How a small helical protein was fitted to a greasy bacterial surface

The target was a gp53-like domain-containing protein from Megamonas funiformis, a gut bacterium, and the stretch used may be only one domain of it. Target sequence: LQENNFFRCSILPIVQWGYYAQANNTYNFPITFPNKCFNVILQYTDSANEICLAVISLSNKQFKSVCKGYNGVYRNSPIYMFSIGF

The site was mostly strand. It took in Ile14, the run from Lys36 to Ile41, the run from Ile51 to Leu58, and Ile84 to Phe86. Loops added Asn5 to Phe7, Ile11 to Pro13, Asn49, Glu50 and Tyr70. Most of this surface was greasy, with polar interest at Lys36 and Asn39.

The binder was a 91-residue helical minibinder. Its first helix laid Phe8, Phe11, Leu12, Val18 and Leu19 on the target, its third helix brought Phe59 to Cys52 and Tyr70, and its fourth ran from Val64 to Met82 along the strands. Starting sequence: MTKEEKEFLRFLKFALKVLEAAQKGQKKSPLNLDSKFKLVFKKDPKLKKEVEKFFKKKFLNSKVFKKQLAIQKQNIKEMKEMIEKLEKLDN

Co-folded model of the target and the binder:
Amino acid sequence: LQENNFFRCSILPIVQWGYYAQANNTYNFPITFPNKCFNVILQYTDSANEICLAVISLSNKQFKSVCKGYNGVYRNSPIYMFSIGF
Amino acid sequence: MTKEEKEFLRFLKFALKVLEAAQKGQKKSPLNLDSKFKLVFKKDPKLKKEVEKFFKKKFLNSKVFKKQLAIQKQNIKEMKEMIEKLEKLDN
């Protein structure tokens, strides 16, 4: 119950995580953040150390991830995800 | 400020610290070279510096990293704005 809530919305913290089979894809979060996703932290599962794994699009509903080697070739092993928002 | 707003302020500060730490880590250590290269670099620290400099430049200039940095910068800005608003209510 939110009396005198300056934001006029739920301010309940939400932490979400997941495992995704392909590093290059667009995924929905397990639950749509009611208001905003602040960050998405990704972990590549392959032992390769010459990759760039990044979130290139983010909303309260979904994120898009890309994983490329420094030579520009897509690398597509699974990823873990951790996200924080409200 | 309500109790729920005080707790949310603490959460925002924590979330901001997590995001800033993740961004700093990505900029500082773009590569984790395996142990075989660590021995080579131990014998030739000049080579280590040149290799790290080259890959750091390549990583920081990548289109993919720049897109992520833009998303992160916007979210950091928004979190700081929310923190400022809540702190003004307390003062």

Nobody measured binding here; structures and effects alike came out of a prediction model. Each candidate was compared with the parent, meaning the best design so far.

The first candidate carried leucine in place of Phe11, methionine in place of Phe14 and arginine in place of Lys85. In the parent, Phe11 packed on target Pro13, Ile84 and Gly85, Phe14 lightly met Ile84, and Lys85 had no steady contact. What these substitutions produced, where the target was concerned, was weaker predicted binding, and the parent stayed. The whole pose shifted. Leu11 made only light contact with target Val15 and Ile84, Met14 touched nothing steadily, and Arg85 just reached Ile11. Losing two aromatic rings from a greasy contact probably hurt, though the trial could not separate the three changes.

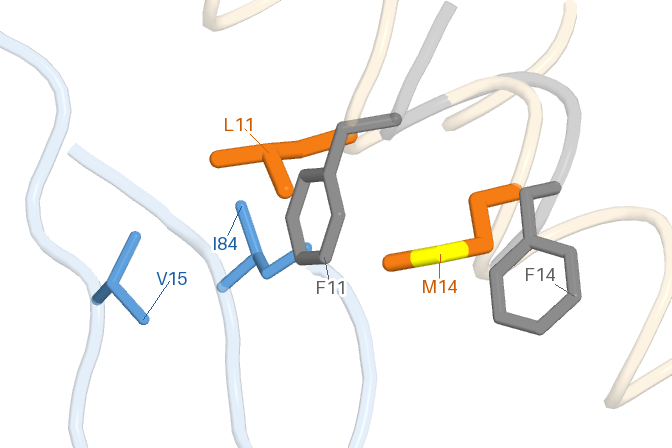
Leucine in place of Phe11 and methionine in place of Phe14, near target Val15 and Ile84, with the old side chains in gray, the new ones in orange and the target's residues in blue. Throughout, dashed lines are the polar contacts of just the one model drawn; the description keeps to bonds found in a majority of the models.

The next candidate had arginine in place of Glu7, serine in place of Leu31 and lysine in place of Val51. Of the old residues, only Leu31, in a loop, touched the target, packing on Tyr70. As a result of the three substitutions, predicted affinity increased, and this candidate became the parent. Arg7 now packed on target Pro13, and nearby Glu5 of the binder gained contact with Asn5. Ser31 lost Tyr70, and Lys51 met nothing. The long arginine side chain may have helped, but no single change could be credited.

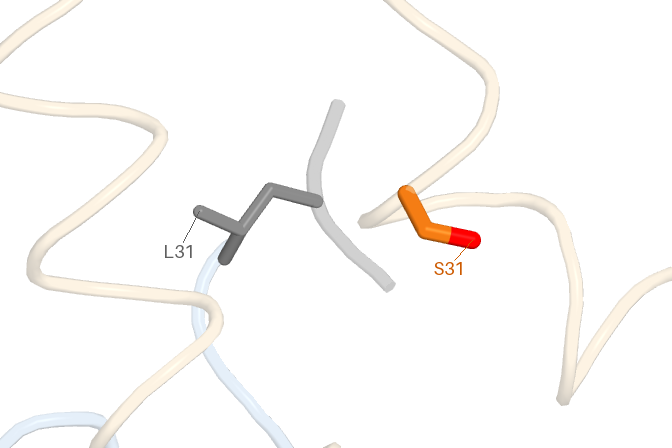
Serine in place of Leu31, where no target residue lies close enough to be drawn.

Then came isoleucine in place of Phe11, methionine in place of Leu12 and alanine in place of Met79. Phe11 packed on target Pro13, Phe38 and Gly85, while Leu12 and Met79 both packed on Phe38. The consequence for complex formation, as modelled, was a large loss, and the parent stayed. The model settled on no reliable arrangement, so the new contacts could not be read. All three positions served greasy surface, and trimming Met79 to alanine removed most of its side chain, which is a likely part of the trouble.

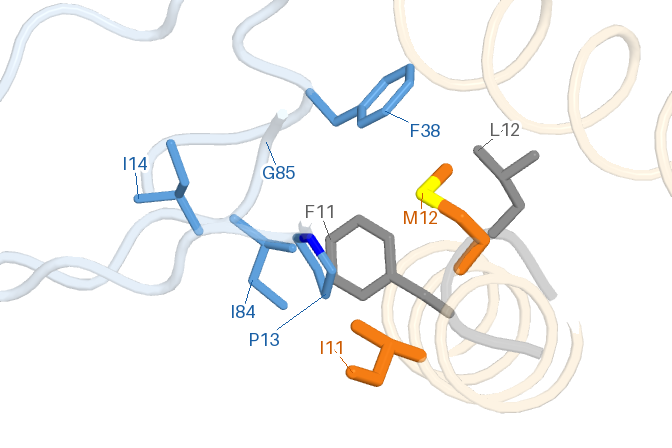
Isoleucine in place of Phe11 and methionine in place of Leu12, with target Pro13, Ile14, Phe38, Ile84 and Gly85.

Another candidate also put isoleucine in place of Phe11, this time with asparagine in place of Phe65 and glutamate in place of Gln68. Phe65 lightly met target Cys52. Gln68 packed on Ala54, and its side chain hydrogen-bonded to the backbone of Val55. For this variant, the predicted strength of binding shrank greatly, and the parent stayed. Again no dependable pose emerged. Exchanging an aromatic for a polar side chain at 65 and adding a charge at 68 both plausibly hurt, but the shares could not be divided.

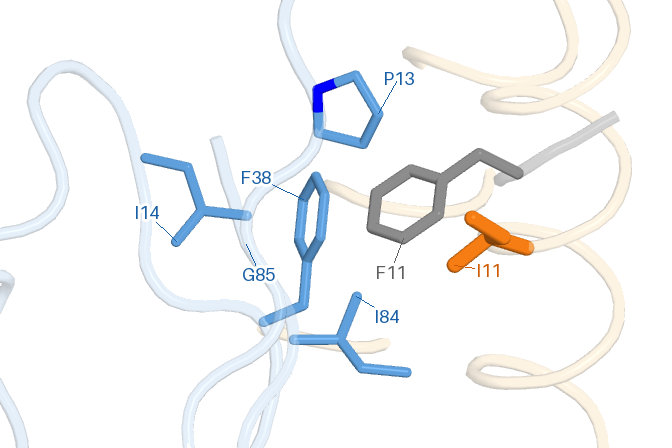
Isoleucine in place of Phe11, with target Pro13, Ile14, Phe38, Ile84 and Gly85.

Next was a single substitution, histidine in place of Ala22, near the end of the first helix. Ala22 had no steady contact with the target. What the histidine produced, where the target was concerned, was tighter predicted binding, and it was carried forward in the new parent. His22 hydrogen-bonded to target Asn39 and packed on Ile41, while Phe11 gave up its contact with Phe38. Histidine is both polar and aromatic, which probably suited a spot where a polar and a greasy residue sat together. Here the gain belonged to one change.

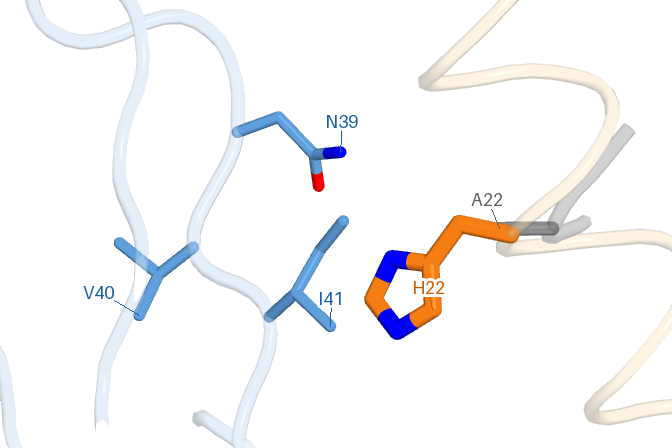
Histidine in place of Ala22, with target Asn39, Val40 and Ile41.

The following candidate had threonine in place of Leu33, valine in place of Asn75 and valine in place of Met82. Leu33 lightly met target Glu50. Asn75 hydrogen-bonded to Lys36 and to the backbone of Phe38, and also packed on Phe38. Met82 packed on Phe7, Phe38 and Phe86. As a result of these substitutions, predicted affinity decreased sharply, and the parent stayed. Val75 kept only the packing on Phe38, Val82 had no steady contact, and Thr33 lightly met Asn49. His22 also lost its bond to Asn39. Valine cannot hydrogen-bond through its side chain and is shorter than methionine, so both helix changes may have contributed.

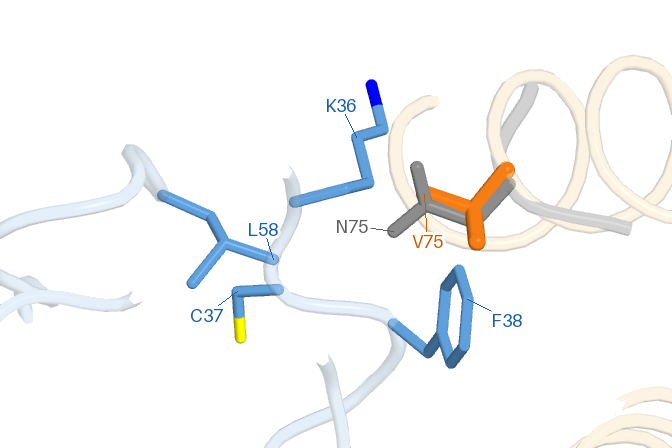
Valine in place of Asn75, with target Lys36, Cys37, Phe38 and Leu58.

We then had proline in place of Ser29, asparagine in place of Lys58 and alanine in place of Val64. Ser29 touched nothing. Lys58 packed on target Tyr70 and hydrogen-bonded to its backbone, and Val64 packed on Cys52 and Val66. The modelled consequence for complex formation was a gain, and all three changes entered the new parent. Asn58 still packed on Tyr70 but without the hydrogen bond, and Ala64 only lightly met Cys52, Ala54 and Ile56. The direct contacts had, if anything, thinned, so they did not explain the improvement, and no one change could claim it.

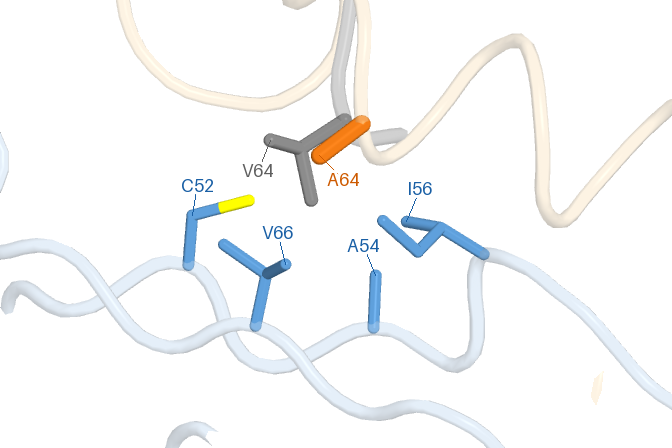
Alanine in place of Val64, with target Cys52, Ala54, Ile56 and Val66.

Another candidate brought valine in place of Glu4, tyrosine in place of Phe8 and phenylalanine in place of Leu12. Glu4 lightly met target Ile11, Phe8 packed on Phe7, Ile11 and Phe86, and Leu12 packed on Phe38. For this variant, the predicted strength of binding shrank, and the parent stayed. Phe12 reached Ile11, Pro13, Phe38 and Phe86, but Tyr8 lost Phe7 and Phe86, and Val4 met nothing. Glu5 also lost its hydrogen bond to the backbone of Phe6. The larger ring at 12 may have displaced its neighbor at 8.

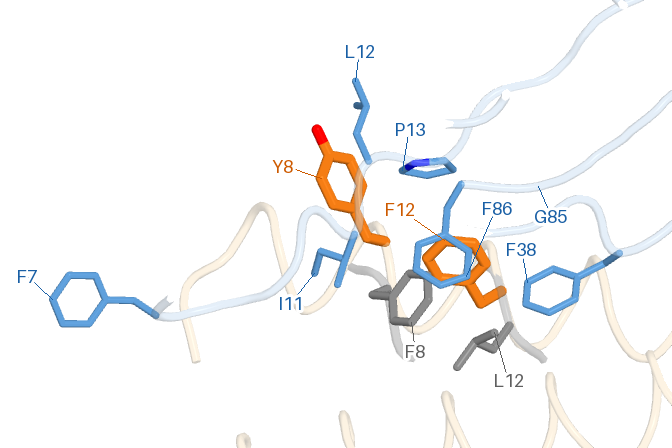
Tyrosine in place of Phe8 and phenylalanine in place of Leu12, with target Phe7, Ile11, Leu12, Pro13, Phe38, Gly85 and Phe86.

Next came methionine in place of Phe8, phenylalanine in place of Val18 and glutamine in place of His22. Val18 packed on target Ile84, and His22 held Asn39 and Ile41 as before. What these substitutions produced, where the target was concerned, was much weaker predicted binding, and the parent stayed. Gln22 kept both contacts and added a hydrogen bond to the backbone of Val40. Met8 kept Ile11 and Phe86 but lost Phe7, and Phe18 had no steady contact. The bulkier ring at 18 probably fitted poorly, though the cost could not be assigned to it alone.

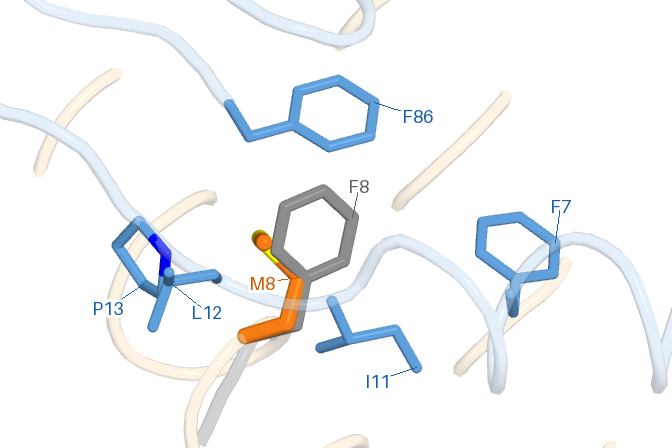
Methionine in place of Phe8, with target Phe7, Ile11, Leu12, Pro13 and Phe86.

The next set was isoleucine in place of Val18, serine in place of Gln74 and isoleucine in place of Met79. Val18 packed on target Ile84, Met79 packed on Phe38, and Gln74 touched nothing. As a result, predicted affinity held, and the parent stayed. Ile79 still packed on Phe38, while Ile18 left Ile84 for light contact with Asn39 and Ile41. Swapping one greasy side chain for another of similar size probably explains the small effect.

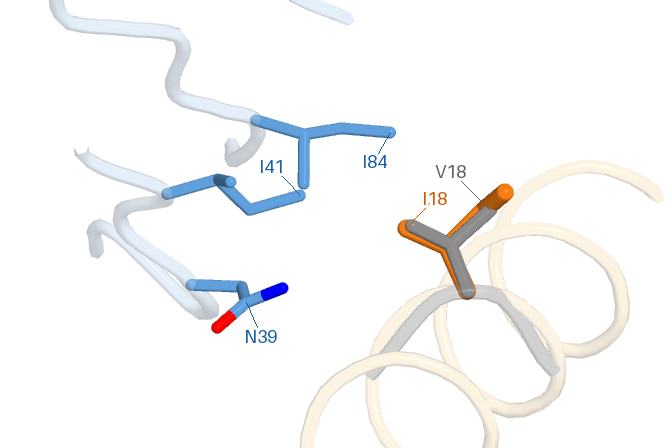
Isoleucine in place of Val18, with target Asn39, Ile41 and Ile84.

Leucine in place of Phe11 was then tried alone. Phe11 packed on target Pro13, Ile84 and Gly85. The consequence for complex formation was a predicted loss, and the parent stayed. Leu11 kept Pro13 and Ile84 but lost Gly85, even as Ala15 gained Ile84. Leucine is greasy too, so the likely shortfall was the aromatic ring and its broader surface.

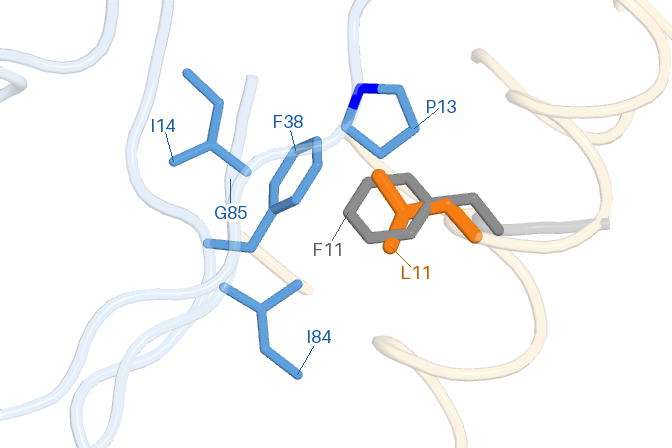
Leucine in place of Phe11, with target Pro13, Ile14, Phe38, Ile84 and Gly85.

Another candidate had aspartate in place of Glu4, methionine in place of Leu19 and arginine in place of Lys85. Glu4 lightly met target Ile11, Leu19 packed on Asn39, and Lys85 packed on Phe6. For this variant, the predicted strength of binding persisted, and the parent stayed. Asp4 packed on Ile11, Met19 kept Asn39 and added Phe38, and Arg85 kept Phe6. Each substitution preserved the general character of the side chain, which fits the flat result.

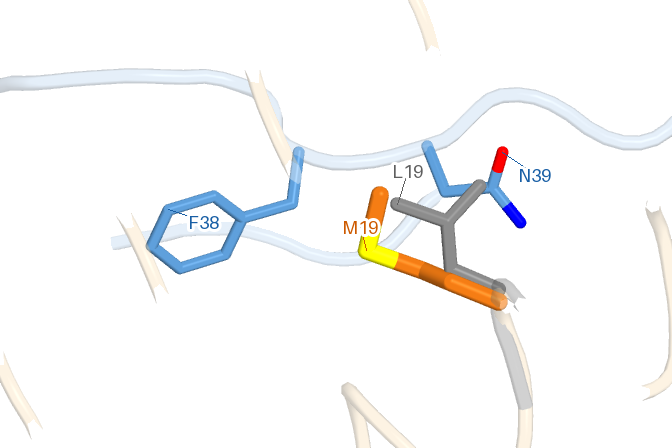
Methionine in place of Leu19, with target Phe38 and Asn39.

Then we had methionine in place of Ala15, methionine in place of Phe59 and arginine in place of Glu78. Ala15 lightly met target Ile84, Phe59 packed on Cys52 and Tyr70, and Glu78 formed a salt bridge with Lys36. What this combination produced, where the target was concerned, was far weaker predicted binding, and the parent stayed. No trustworthy pose came back. Arginine would place a positive charge where the parent met the positive Lys36, a likely but unisolated problem.

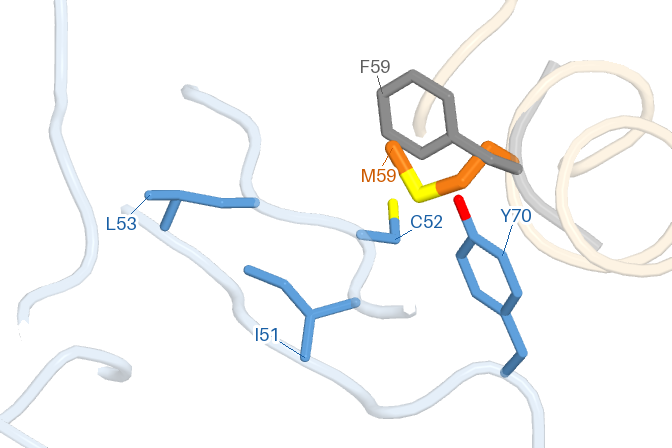
Methionine in place of Phe59, with target Ile51, Cys52, Leu53 and Tyr70.

The next candidate carried asparagine in place of Phe11, tryptophan in place of Gln68 and valine in place of Lys85. The parent's residues met, in turn, Pro13, Ile84 and Gly85; Ala54 and the backbone of Val55; and Phe6. As a result of the substitutions, predicted affinity decreased heavily, and the parent stayed. The model could not place the complex with confidence. A polar side chain at 11, facing greasy surface, was a plausible contributor, as was the loss of glutamine's hydrogen bond.

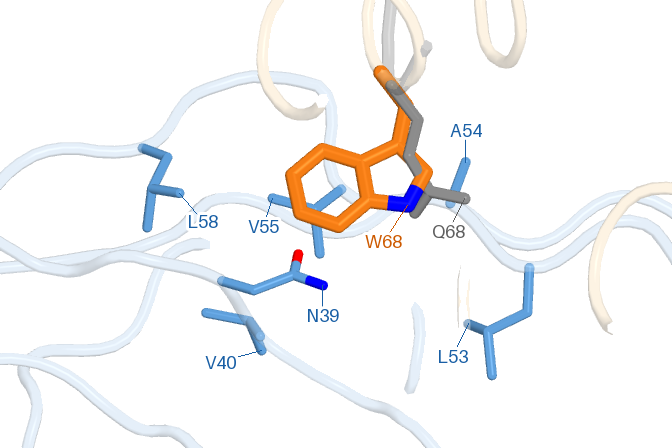
Tryptophan in place of Gln68, with target Asn39, Val40, Leu53, Ala54, Val55 and Leu58.

Another single substitution put leucine in place of Lys51, in the third helix. Lys51 had no steady contact with the target. The modelled consequence for complex formation was a large loss, and the parent stayed. Leu51 touched nothing either. Elsewhere Ala15 gained Ile84 and Lys85 lost Phe6, changes too modest to account for the drop. The contacts left this one unexplained.

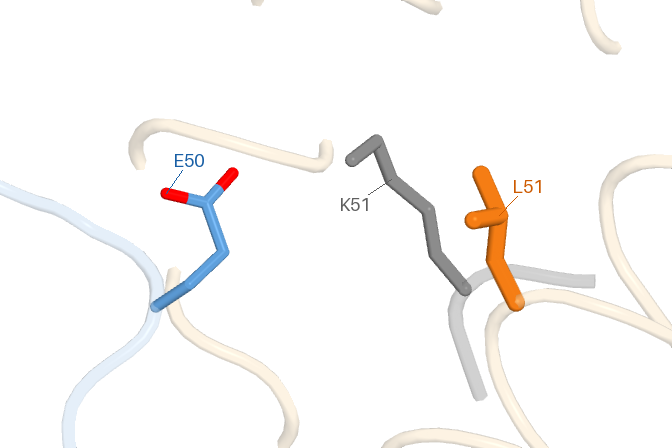
Leucine in place of Lys51, with target Glu50.

We next saw tyrosine in place of Glu4, methionine in place of Phe65 and glutamate in place of Leu86. Glu4 lightly met target Ile11, Phe65 lightly met Ala54, and Leu86 packed on Phe7. For this variant, the predicted strength of binding shrank greatly, and the parent stayed. The pose shifted. Tyr4 packed on Ile11 and Met65 lightly met Cys52, but Glu86 had no steady contact, and Phe8 lost Phe7. A charge in place of a greasy side chain at 86 probably hurt, though it did not act alone.

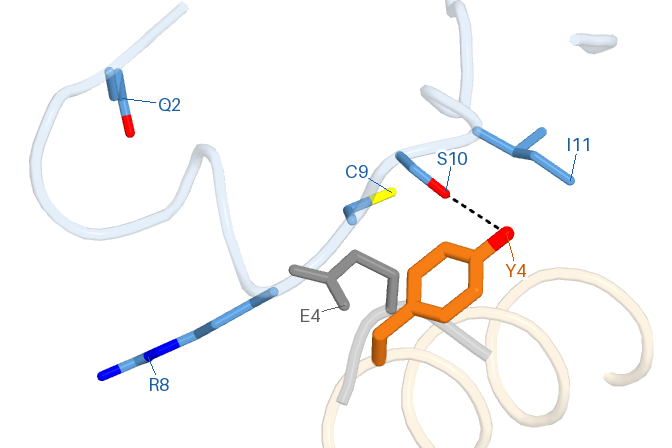
Tyrosine in place of Glu4, with target Gln2, Arg8, Cys9, Ser10 and Ile11.

Another candidate combined asparagine in place of Glu4, tryptophan in place of Phe54 and lysine in place of Phe59. Phe54 packed on target Tyr70, and Phe59 packed on Cys52 and Tyr70. What these substitutions produced, where the target was concerned, was weaker predicted binding, and the parent stayed. Trp54 packed on Tyr70 and Asn71 and hydrogen-bonded to the backbone of Tyr70, and Asn4 still lightly met Ile11. Lys59, however, lost all steady contact. Giving up an aromatic side chain there may have outweighed the gains at 54.

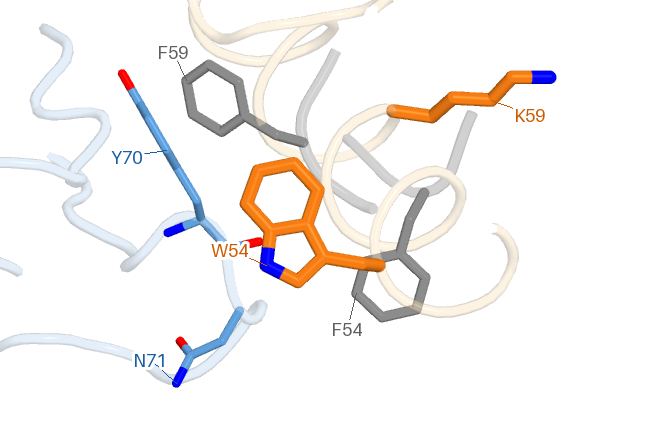
Tryptophan in place of Phe54 and lysine in place of Phe59, with target Tyr70 and Asn71.

The next candidate had alanine in place of Glu4, lysine in place of Leu19 and leucine in place of Ile71. Leu19 packed on target Asn39, and Ile71 packed on Ile56, Ser57 and Leu58. As a result, predicted affinity decreased strongly, and the parent stayed. Lys19 hydrogen-bonded to Asn39 and to the backbone of Phe38, but His22 lost its bond to Asn39 and Asn75 its bond to Lys36. Leu71 lost Leu58, and Ala4 still lightly met Ile11. Lys19 may have gained its bonds at the expense of established ones.

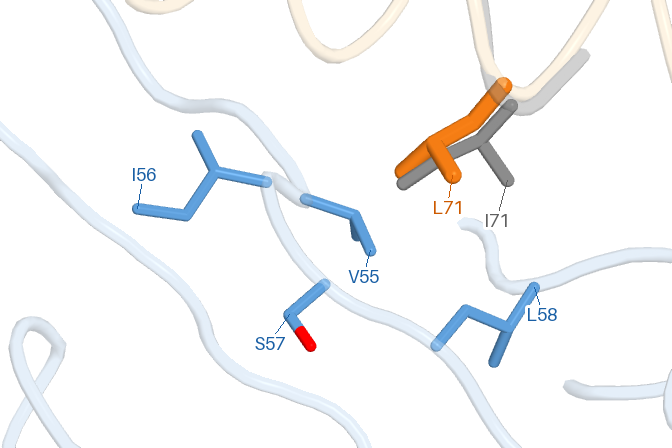
Leucine in place of Ile71, with target Val55, Ile56, Ser57 and Leu58.

That left the parent formed by the proline, asparagine and alanine substitutions as the overall best, predicted to bind far better than the start. It also carried Arg7, Ser31, Lys51 and His22. Final sequence: MTKEEKRFLRFLKFALKVLEAHQKGQKKPPSNLDSKFKLVFKKDPKLKKEKEKFFKKNFLNSKAFKKQLAIQKQNIKEMKEMIEKLEKLDN

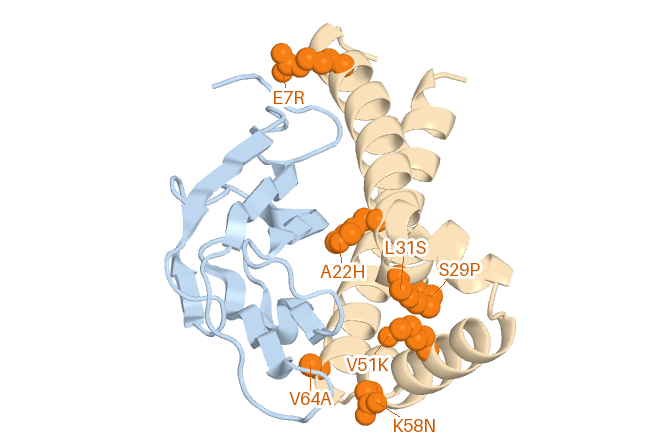
The whole final complex, with the target in pale blue, the binder in pale orange and the side chains that differ from the start as orange spheres.

So what did this target want from a binder, as far as the predictions go? First, they favored an aromatic side chain at 11, against Pro13, Ile84 and Gly85. Leucine alone cost binding there, and isoleucine and asparagine appeared only in candidates that fell far. Phe8 and Phe59 looked similar, but their replacements always came in company. Positions 12, 18, 79, 82 and 86 met greasy target surface and seemed to want greasy side chains that fit. Isoleucine was tolerated at 18 and 79, in a combination.

Second, they favored polar groups where the target offered partners. Histidine at 22, reaching Asn39 and Ile41, was the clearest single gain. Keeping Gln68 by Val55, Asn75 by Lys36 and Phe38, and Glu78 by Lys36 looked prudent, though none was tested alone.

What to avoid, on the same evidence, was trimming the ring at 11, and more tentatively, putting a positive charge at 78 or a negative one at 86. Lysine at 51 was worth keeping even though it touched nothing, a reminder that a contact list does not tell the whole story.